# Mutating a nanobody against a Gemella RelE/ParE family protein

The target was a plasmid stabilization system protein of the RelE/ParE family from Gemella, possibly a single domain of it.

Target sequence: MEYKYQFTSHAEKDLDNILSYLEHNLVSDTAVRNFLEELRLTMENICLFPCSYKLIQNKYINNIAIRKALIMQYILYYSVDSVNKRIIIIRFSHSEQDADKFFKTMNINQ

Starting nanobody, numbered sequentially along the chain: EVQLVESGGGLVQAGGSLRLSCVASGITFSEYFMAWYRQPPGNERDWVATIGRTKTIYADSVKGRFTVSRDNAKNTLYLQMNSLEPEDTATYYCWDIRIFIWGQGTLVTVSS

Structure prediction before any mutation:
């Protein structure tokens, strides 16, 4: 395996919340099944092509390159540590959520 | 390197029970998302259940009959299958969000 994933604790909580929402607030398991399949395929593609997804530009992020991938109505944020061959899954958010608030509160220092 | 190995499959009559195991090797087990999938003969692999940090969710077809559990000390994921039906016949695979390669799986055959 060329790259290994590492999830932040916030990303784990984000994912729990997304799955809970999709399971409880929708009539069937179709949304959960679609989200899980897109997530799996996206994760595989990131592992194969870590730098193929779009870099974000955000005023609270000056010292780390963060990329985003769309999974249904959600955004997966990640960074690539090419030295240690790691992909850091930073957060998941709803596509309409304000990204500035995320990154401001992460205390990302330069 | 890192592998997931499924076991516990076999032949069982309808109405019976089986417990499948999936052991992680080459890595310290964590509370990451893991799942069970199954591939019926001649069909595509299909989602069965997912266990996350605090929650377990099931496909509609197995709710109330299947239970997923995890023993992080043993790096093992379990699938307890009760009230088995012939349509549950499949090769069962475990999946971990960190692992991209499917293992060989474990065959479950449910006879009428």
């Amino acid at each position: 395996m060329e790259y290994k994933y590492q999830f932040t604790s916030h990303a784990e909580k984000d994912l729990d919340n997304i799955l809970s929402y999709l399971e409880h607030n929708l009539v069937s398991d179709t949304a959960v099944r679609n989200f899980l399949e897109e997530l799996r395929l996206t994760m595989e593609n990131i592992c194969l092509f870590p730098c193929s997804y779009k870099l974000i530009q955000n005023k609270y992020i000056n010292n780390i390159a963060i990329r985003k991938a769309l999974i249904m109505q959600y955004i997966l944020y990640y960074s690539v540590d090419s030295v240690n061959k790691r992909i850091i899954i930073i957060r998941f958010s709803h596509s309409e959520q304000d990204a500035d608030k995320f990154f401001k509160t992460m205390n990302i220092n330069q | 390197e890192v592998q997931l190995v499924e076991s516990g499959g076999g032949l069982v009559q309808a109405g019976g029970s089986l417990r499948l195991s999936c052991v992680a090797s080459g890595i310290t087990f964590s509370e990451y998302f893991m799942a069970w999938y199954r591939q019926p003969p001649g069909n595509e692999r299909d989602w069965v259940a997912t266990i996350g940090r605090t929650k377990t969710i099931y496909a509609d077809s197995v709710k109330g009959r299947f239970t997923v559990s995890r023993d992080n000390a043993k790096n093992t994921l379990y699938l307890q299958m009760n009230s088995l039906e012939p349509e549950d016949t499949a090769t069962y695979y475990c999946w971990d969000i960190r692992i991209f390669i499917w293992g060989q799986g474990t065959l479950v055959t449910v006879s009428s």

All structures and effects described here were computed, and none was confirmed by experiment.

## 1. Trp95Glu

Trp95Glu, in CDR3, left predicted binding about unchanged. The tryptophan had lain against the target's Arg40, and glutamate formed a salt bridge with that arginine instead. The binder's Arg98 gained contacts with target Phe7 and Glu12, while its Tyr32 and Ile97 lost contacts. These changes may have roughly cancelled, and the starting nanobody remained the best design so far.

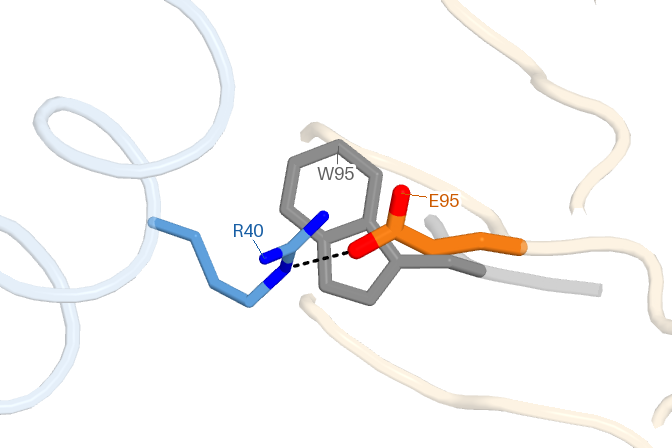
Trp95Glu beside target Arg40, with the old side chain in gray, the new one in orange and target residues in blue. The close-ups each come from a single predicted structure, whose polar contacts are dashed; some don't hold up in repeat predictions, and the text doesn't count them.

## 2. Ala59Tyr

Ala59Tyr, in CDR2, was predicted to be damaging. Alanine had only grazed the target's Asp29 and Arg33, and tyrosine managed just a slight contact with Arg33. Despite some gains elsewhere, the binder's Trp47 lost target Val32 and Leu36, and its Phe33 lost target Leu15. The ring probably disturbed nearby hydrophobic packing, and alanine was retained.

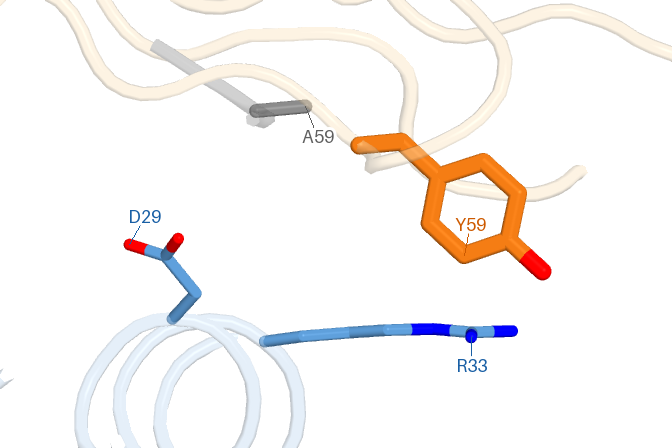
Ala59Tyr with target Asp29 and Arg33.

## 3. Phe33Lys

With Phe33Lys in CDR1, the nanobody was predicted to bind worse. Phenylalanine had covered the target's Leu15, Asp16 and Leu19, whereas lysine kept only Leu19. The binder also settled into a different position, and its Thr54 lost a hydrogen bond to target Asp16. A flexible, charged chain was presumably a poor substitute for a ring over the leucines, so phenylalanine stayed.

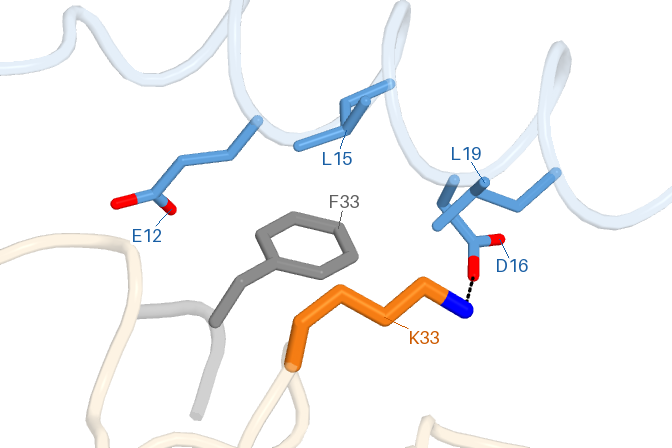
Phe33Lys with target Glu12, Leu15, Asp16 and Leu19.

## 4. Thr54His

Thr54His, in CDR2, was predicted to be tolerated. Threonine had hydrogen-bonded to the target's Asp16 through both backbone and side chain, while histidine only brushed it. Those bonds apparently contributed little overall. With nothing gained, the variant was not carried forward.

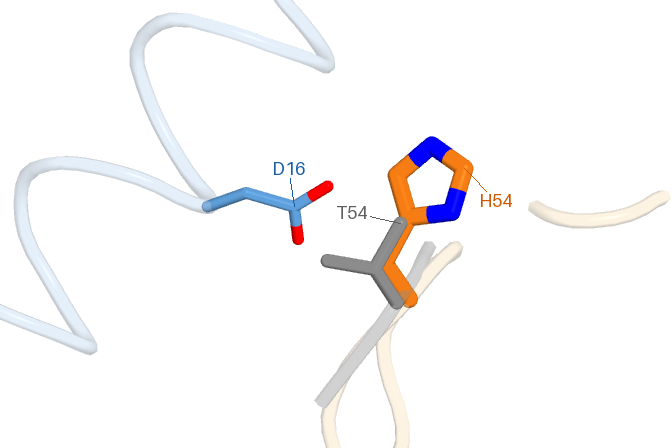
Thr54His beside target Asp16.

## 5. Phe33Pro

The predicted effect of Phe33Pro was negative. Proline made only glancing contact with the target's Leu15 and Asp16 and no longer reached Leu19. Taken with the lysine variant, this suggested that the position needed a broad hydrophobic surface, which neither replacement supplied. Phenylalanine was kept.

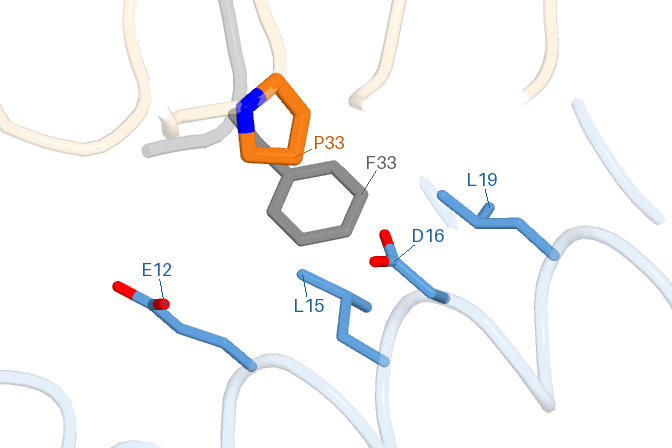
Phe33Pro with target Glu12, Leu15, Asp16 and Leu19.

## 6. Thr54Asp

Predicted binding was essentially unchanged by Thr54Asp. Aspartate preserved the backbone hydrogen bond to the target's Asp16 but replaced the side-chain bond with a close approach of like charges. That would usually be unfavorable, but solvent may have screened the repulsion. The best design so far stayed the same.

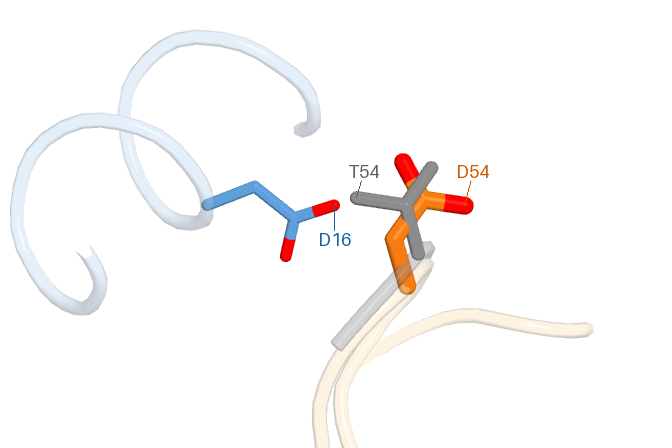
Thr54Asp beside target Asp16.

## 7. Ile99Val

Ile99Val, in CDR3, had a neutral predicted effect. Neither isoleucine nor valine touched the target consistently, so removing a methyl group probably altered little at the interface. The mutation was not adopted.

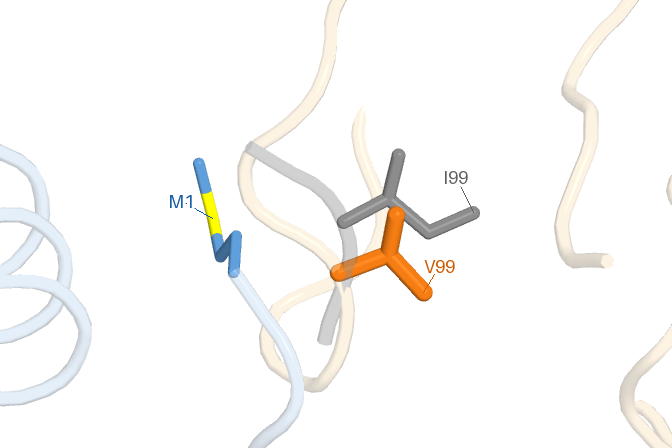
Ile99Val with target Met1.

## 8. Thr54Ser

Thr54Ser was predicted to be tolerated. Serine retained the hydroxyl and reproduced threonine's hydrogen bonds to the target's Asp16, and the binder's Ile97 picked up target Leu39. Since histidine and aspartate had fared similarly, the side chain here seemed to matter little. Threonine remained in place.

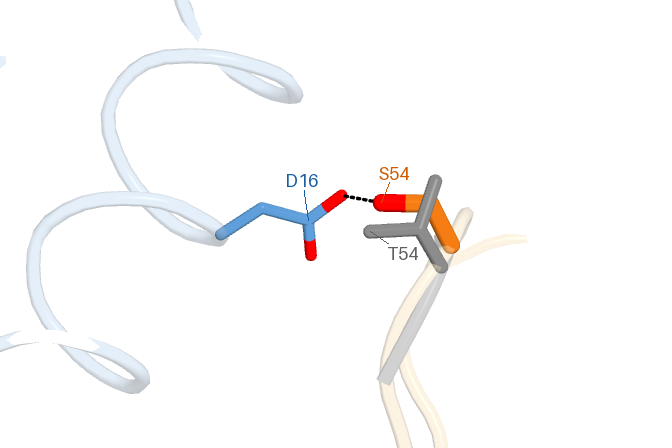
Thr54Ser beside target Asp16.

## 9. Ala59Val

Ala59Val was expected to leave affinity about the same. Valine rested against the target's Asp29, which alanine had only skimmed, and the binder's Lys63 gained a salt bridge with target Glu23. The site apparently had room for a small branched side chain, but the added contacts brought no clear benefit and alanine stayed.

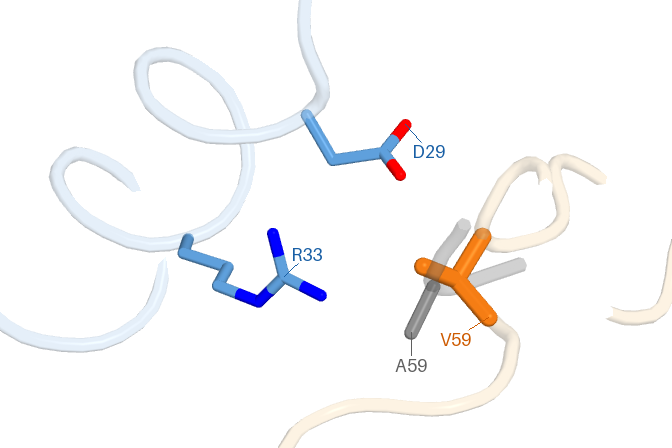
Ala59Val with target Asp29 and Arg33.

## 10. Arg53Pro

Arg53Pro, in CDR2, made little difference to predicted binding. Arginine had made a backbone hydrogen bond to the target's Asp16, whereas proline, which has no amide hydrogen to donate, merely grazed it. The binder's Phe100 also lost contact with target Met43. The contacts did not explain why these losses cost so little, and the starting nanobody was still the best design so far.

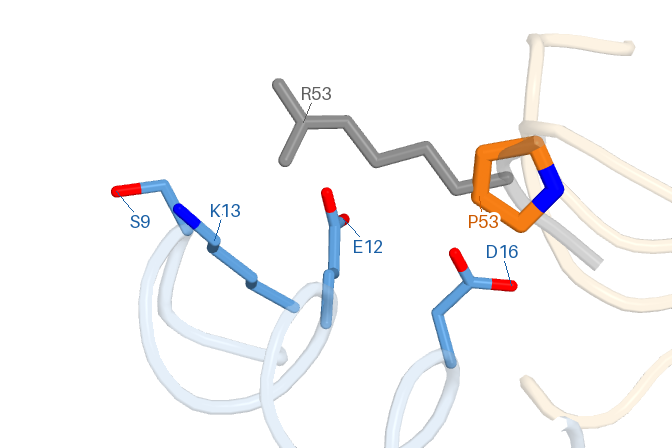
Arg53Pro with target Ser9, Glu12, Lys13 and Asp16.

## 11. Ile57Tyr

Ile57Tyr, in CDR2, was predicted to be advantageous. Isoleucine had sat against the target's Leu19 and Glu23. Tyrosine kept that packing and added hydrogen bonds to the backbone and side chain of target Asp16, although the binder's Lys55 lost contact with target Ser20. A ring tipped with a hydroxyl probably suited this helix face, where a leucine lay among polar residues. The variant became the best design so far.

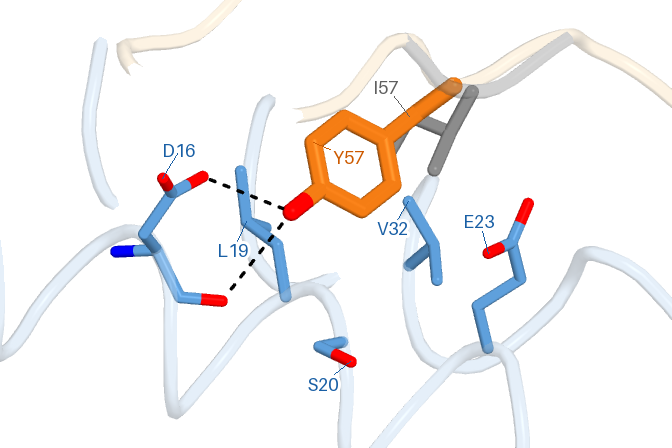
Ile57Tyr with target Asp16, Leu19, Ser20, Glu23 and Val32.

## 12. Ala59His

Added to the Tyr57 design, Ala59His was expected to reduce affinity. Unlike alanine, histidine pressed against the target's Asp29 and hydrogen-bonded to both Asp29 and Arg33. However, the binder's neighboring Asp60 lost its hydrogen bond to the backbone of target Asp29. As with tyrosine, a ring seemed too bulky where alanine and valine had fitted, even when it found polar partners. The mutation was dropped.

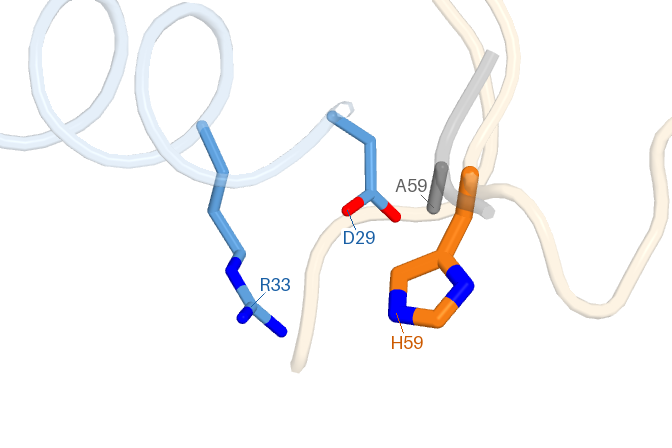
Ala59His with target Asp29 and Arg33.

## 13. Lys55Arg

The predicted effect of Lys55Arg, in CDR2, was neutral. In the Tyr57 design, lysine formed a salt bridge with the target's Glu23. Arginine preserved it and also touched target Ser20, but the extra contact apparently added little, and lysine was kept.

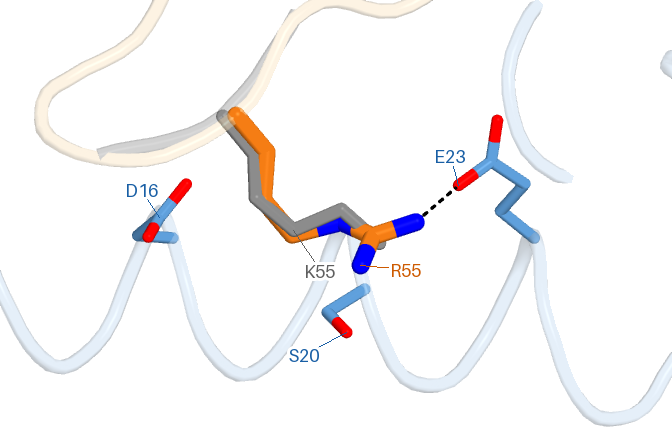
Lys55Arg with target Asp16, Ser20 and Glu23.

## 14. Lys55Ser

Lys55Ser left predicted binding about unchanged. Serine gave up the salt bridge with the target's Glu23 and only brushed Asp16. With arginine and serine both tolerated, the bridge looked dispensable, as ion pairs exposed to water often are. The Tyr57 design remained the best design so far.

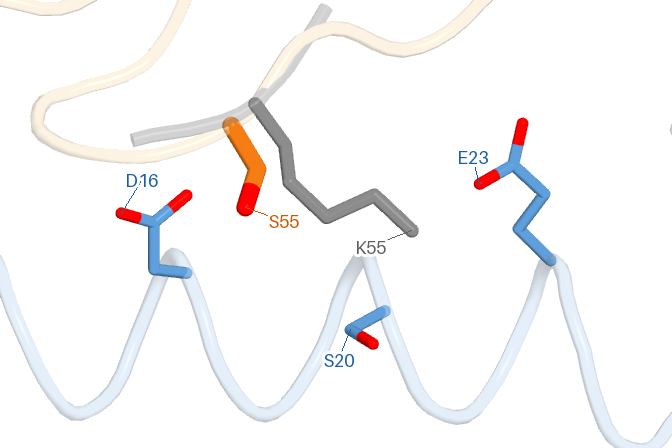
Lys55Ser with target Asp16, Ser20 and Glu23.

## 15. Phe100His

With Phe100His in CDR3, the nanobody was predicted to bind better. Phenylalanine had contacted the target's Tyr5, Met43, Glu44 and Cys47, and histidine kept all but Cys47. In CDR2, the binder's Arg53 and Thr54 gained packing against target Asp16, and its Tyr57 gained a hydrogen bond to the backbone of target Ser20. The binder's Tyr32 lost target Glu12.

A smaller, polar ring may have been a better match beside the target's Glu44, though the gain could also have come from the adjustments in CDR2. This variant, carrying Tyr57 and His100, became the best design so far.

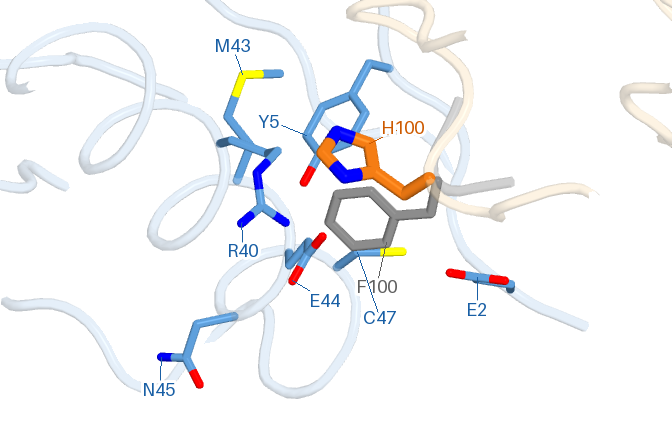
Phe100His with target Tyr5, Arg40, Met43, Glu44 and Cys47.

## 16. Arg98Thr

Predicted binding was reduced by Arg98Thr, in CDR3. Arginine had lain against the target's Tyr5 and Phe7, while the shorter threonine reached only Phe7. The binder's Ile97 and His100 gained hydrogen bonds to target Tyr5, but His100 lost target Met43. The new bonds apparently did not make up for the lost packing, and arginine was retained.

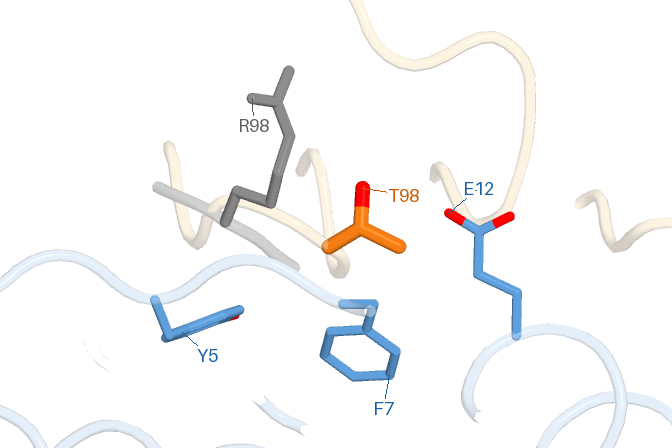
Arg98Thr with target Tyr5, Phe7 and Glu12.

## 17. Tyr57Asp

Tyr57Asp was predicted to be damaging. Tyrosine had covered the target's Leu19, Ser20 and Glu23 and hydrogen-bonded to the Ser20 backbone. With aspartate the binder docked differently, leaving the new side chain in faint contact with target Asp29, Thr30 and Arg33. The binder's Phe33 moved from target Glu12, Leu15 and Asp16 over to Glu23 and Val32.

A short, negative side chain probably could not cover the leucine as isoleucine and tyrosine had, and may have been repelled by the acidic helix. Tyrosine stayed.

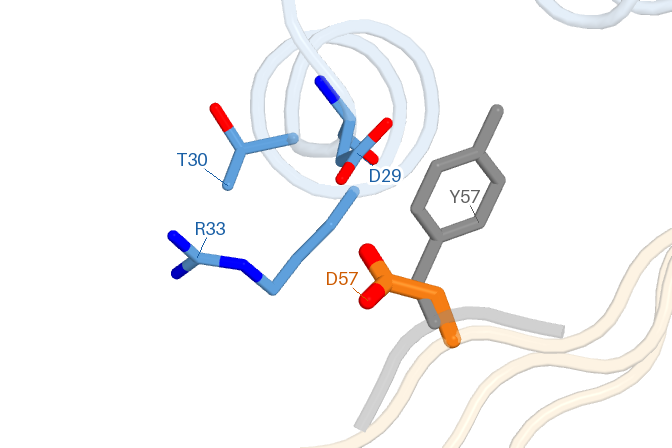
Tyr57Asp with target Asp29, Thr30 and Arg33, the old binder superimposed on the new pose.

## 18. Ile99Arg

Ile99Arg was expected to enhance affinity. Isoleucine had made no consistent contact with the target, and arginine only skimmed its Tyr5. Meanwhile the binder's Phe33 lost target Leu19, and its Thr54 lost the backbone hydrogen bond to target Asp16. The contacts did not explain the gain. Arginine may have changed how CDR3 sat or complemented the target's acidic surface in a way that the earlier valine could not. The mutation was kept.

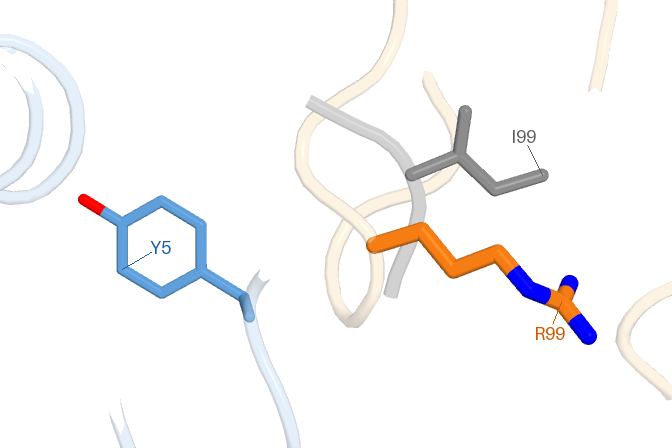
Ile99Arg beside target Tyr5, the old binder superimposed on the new pose.

## The final design

The best design overall combined Ile57Tyr, Phe100His and Ile99Arg. It was predicted to bind far better than the starting nanobody, and its interface was modelled with confidence.

Final sequence: EVQLVESGGGLVQAGGSLRLSCVASGITFSEYFMAWYRQPPGNERDWVATIGRTKTYYADSVKGRFTVSRDNAKNTLYLQMNSLEPEDTATYYCWDIRRHIWGQGTLVTVSS

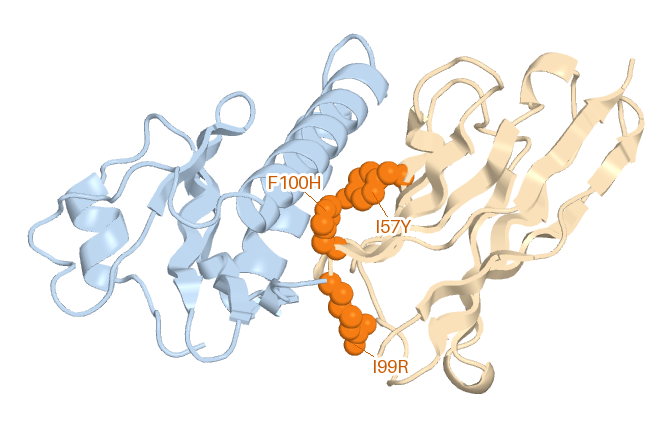
The whole final complex, with the target in pale blue, the binder in pale orange and the side chains that differ from the start as orange spheres.

## What this target wants from a binder

Along the target helix from Glu12 to Glu23, the predictions favored aromatic side chains. In the final model, the binder's Phe33 covered target Glu12, Leu15 and Asp16, while its Tyr57 covered Leu19, Ser20 and Glu23 and hydrogen-bonded to the Ser20 backbone.

In CDR3, they favored a long side chain at binder position 98, where arginine lay against target Phe7 and formed a salt bridge with Glu12. They also favored a polar ring at 100, where histidine met target Tyr5, Arg40 and Met43 and hydrogen-bonded to Glu44. Arginine was preferred at 99, for reasons that remained unclear.

The framework contributed too, with the binder's Trp47 against target Val32, Arg33 and Leu36, its Asp46 paired with Arg33, its Asp60 at Asp29 and its Trp102 against Arg40. These residues were never mutated, so their importance was untested. Binder positions 53, 54, 55 and 95 tolerated the substitutions tried, even when hydrogen bonds or a salt bridge were lost.

The predictions argued against lysine or proline at binder position 33, aspartate at 57, threonine at 98 and aromatic rings at 59, where alanine or valine fitted. Overall, they favored preserving broad packing against the target, and new hydrogen bonds did not by themselves assure better predicted binding.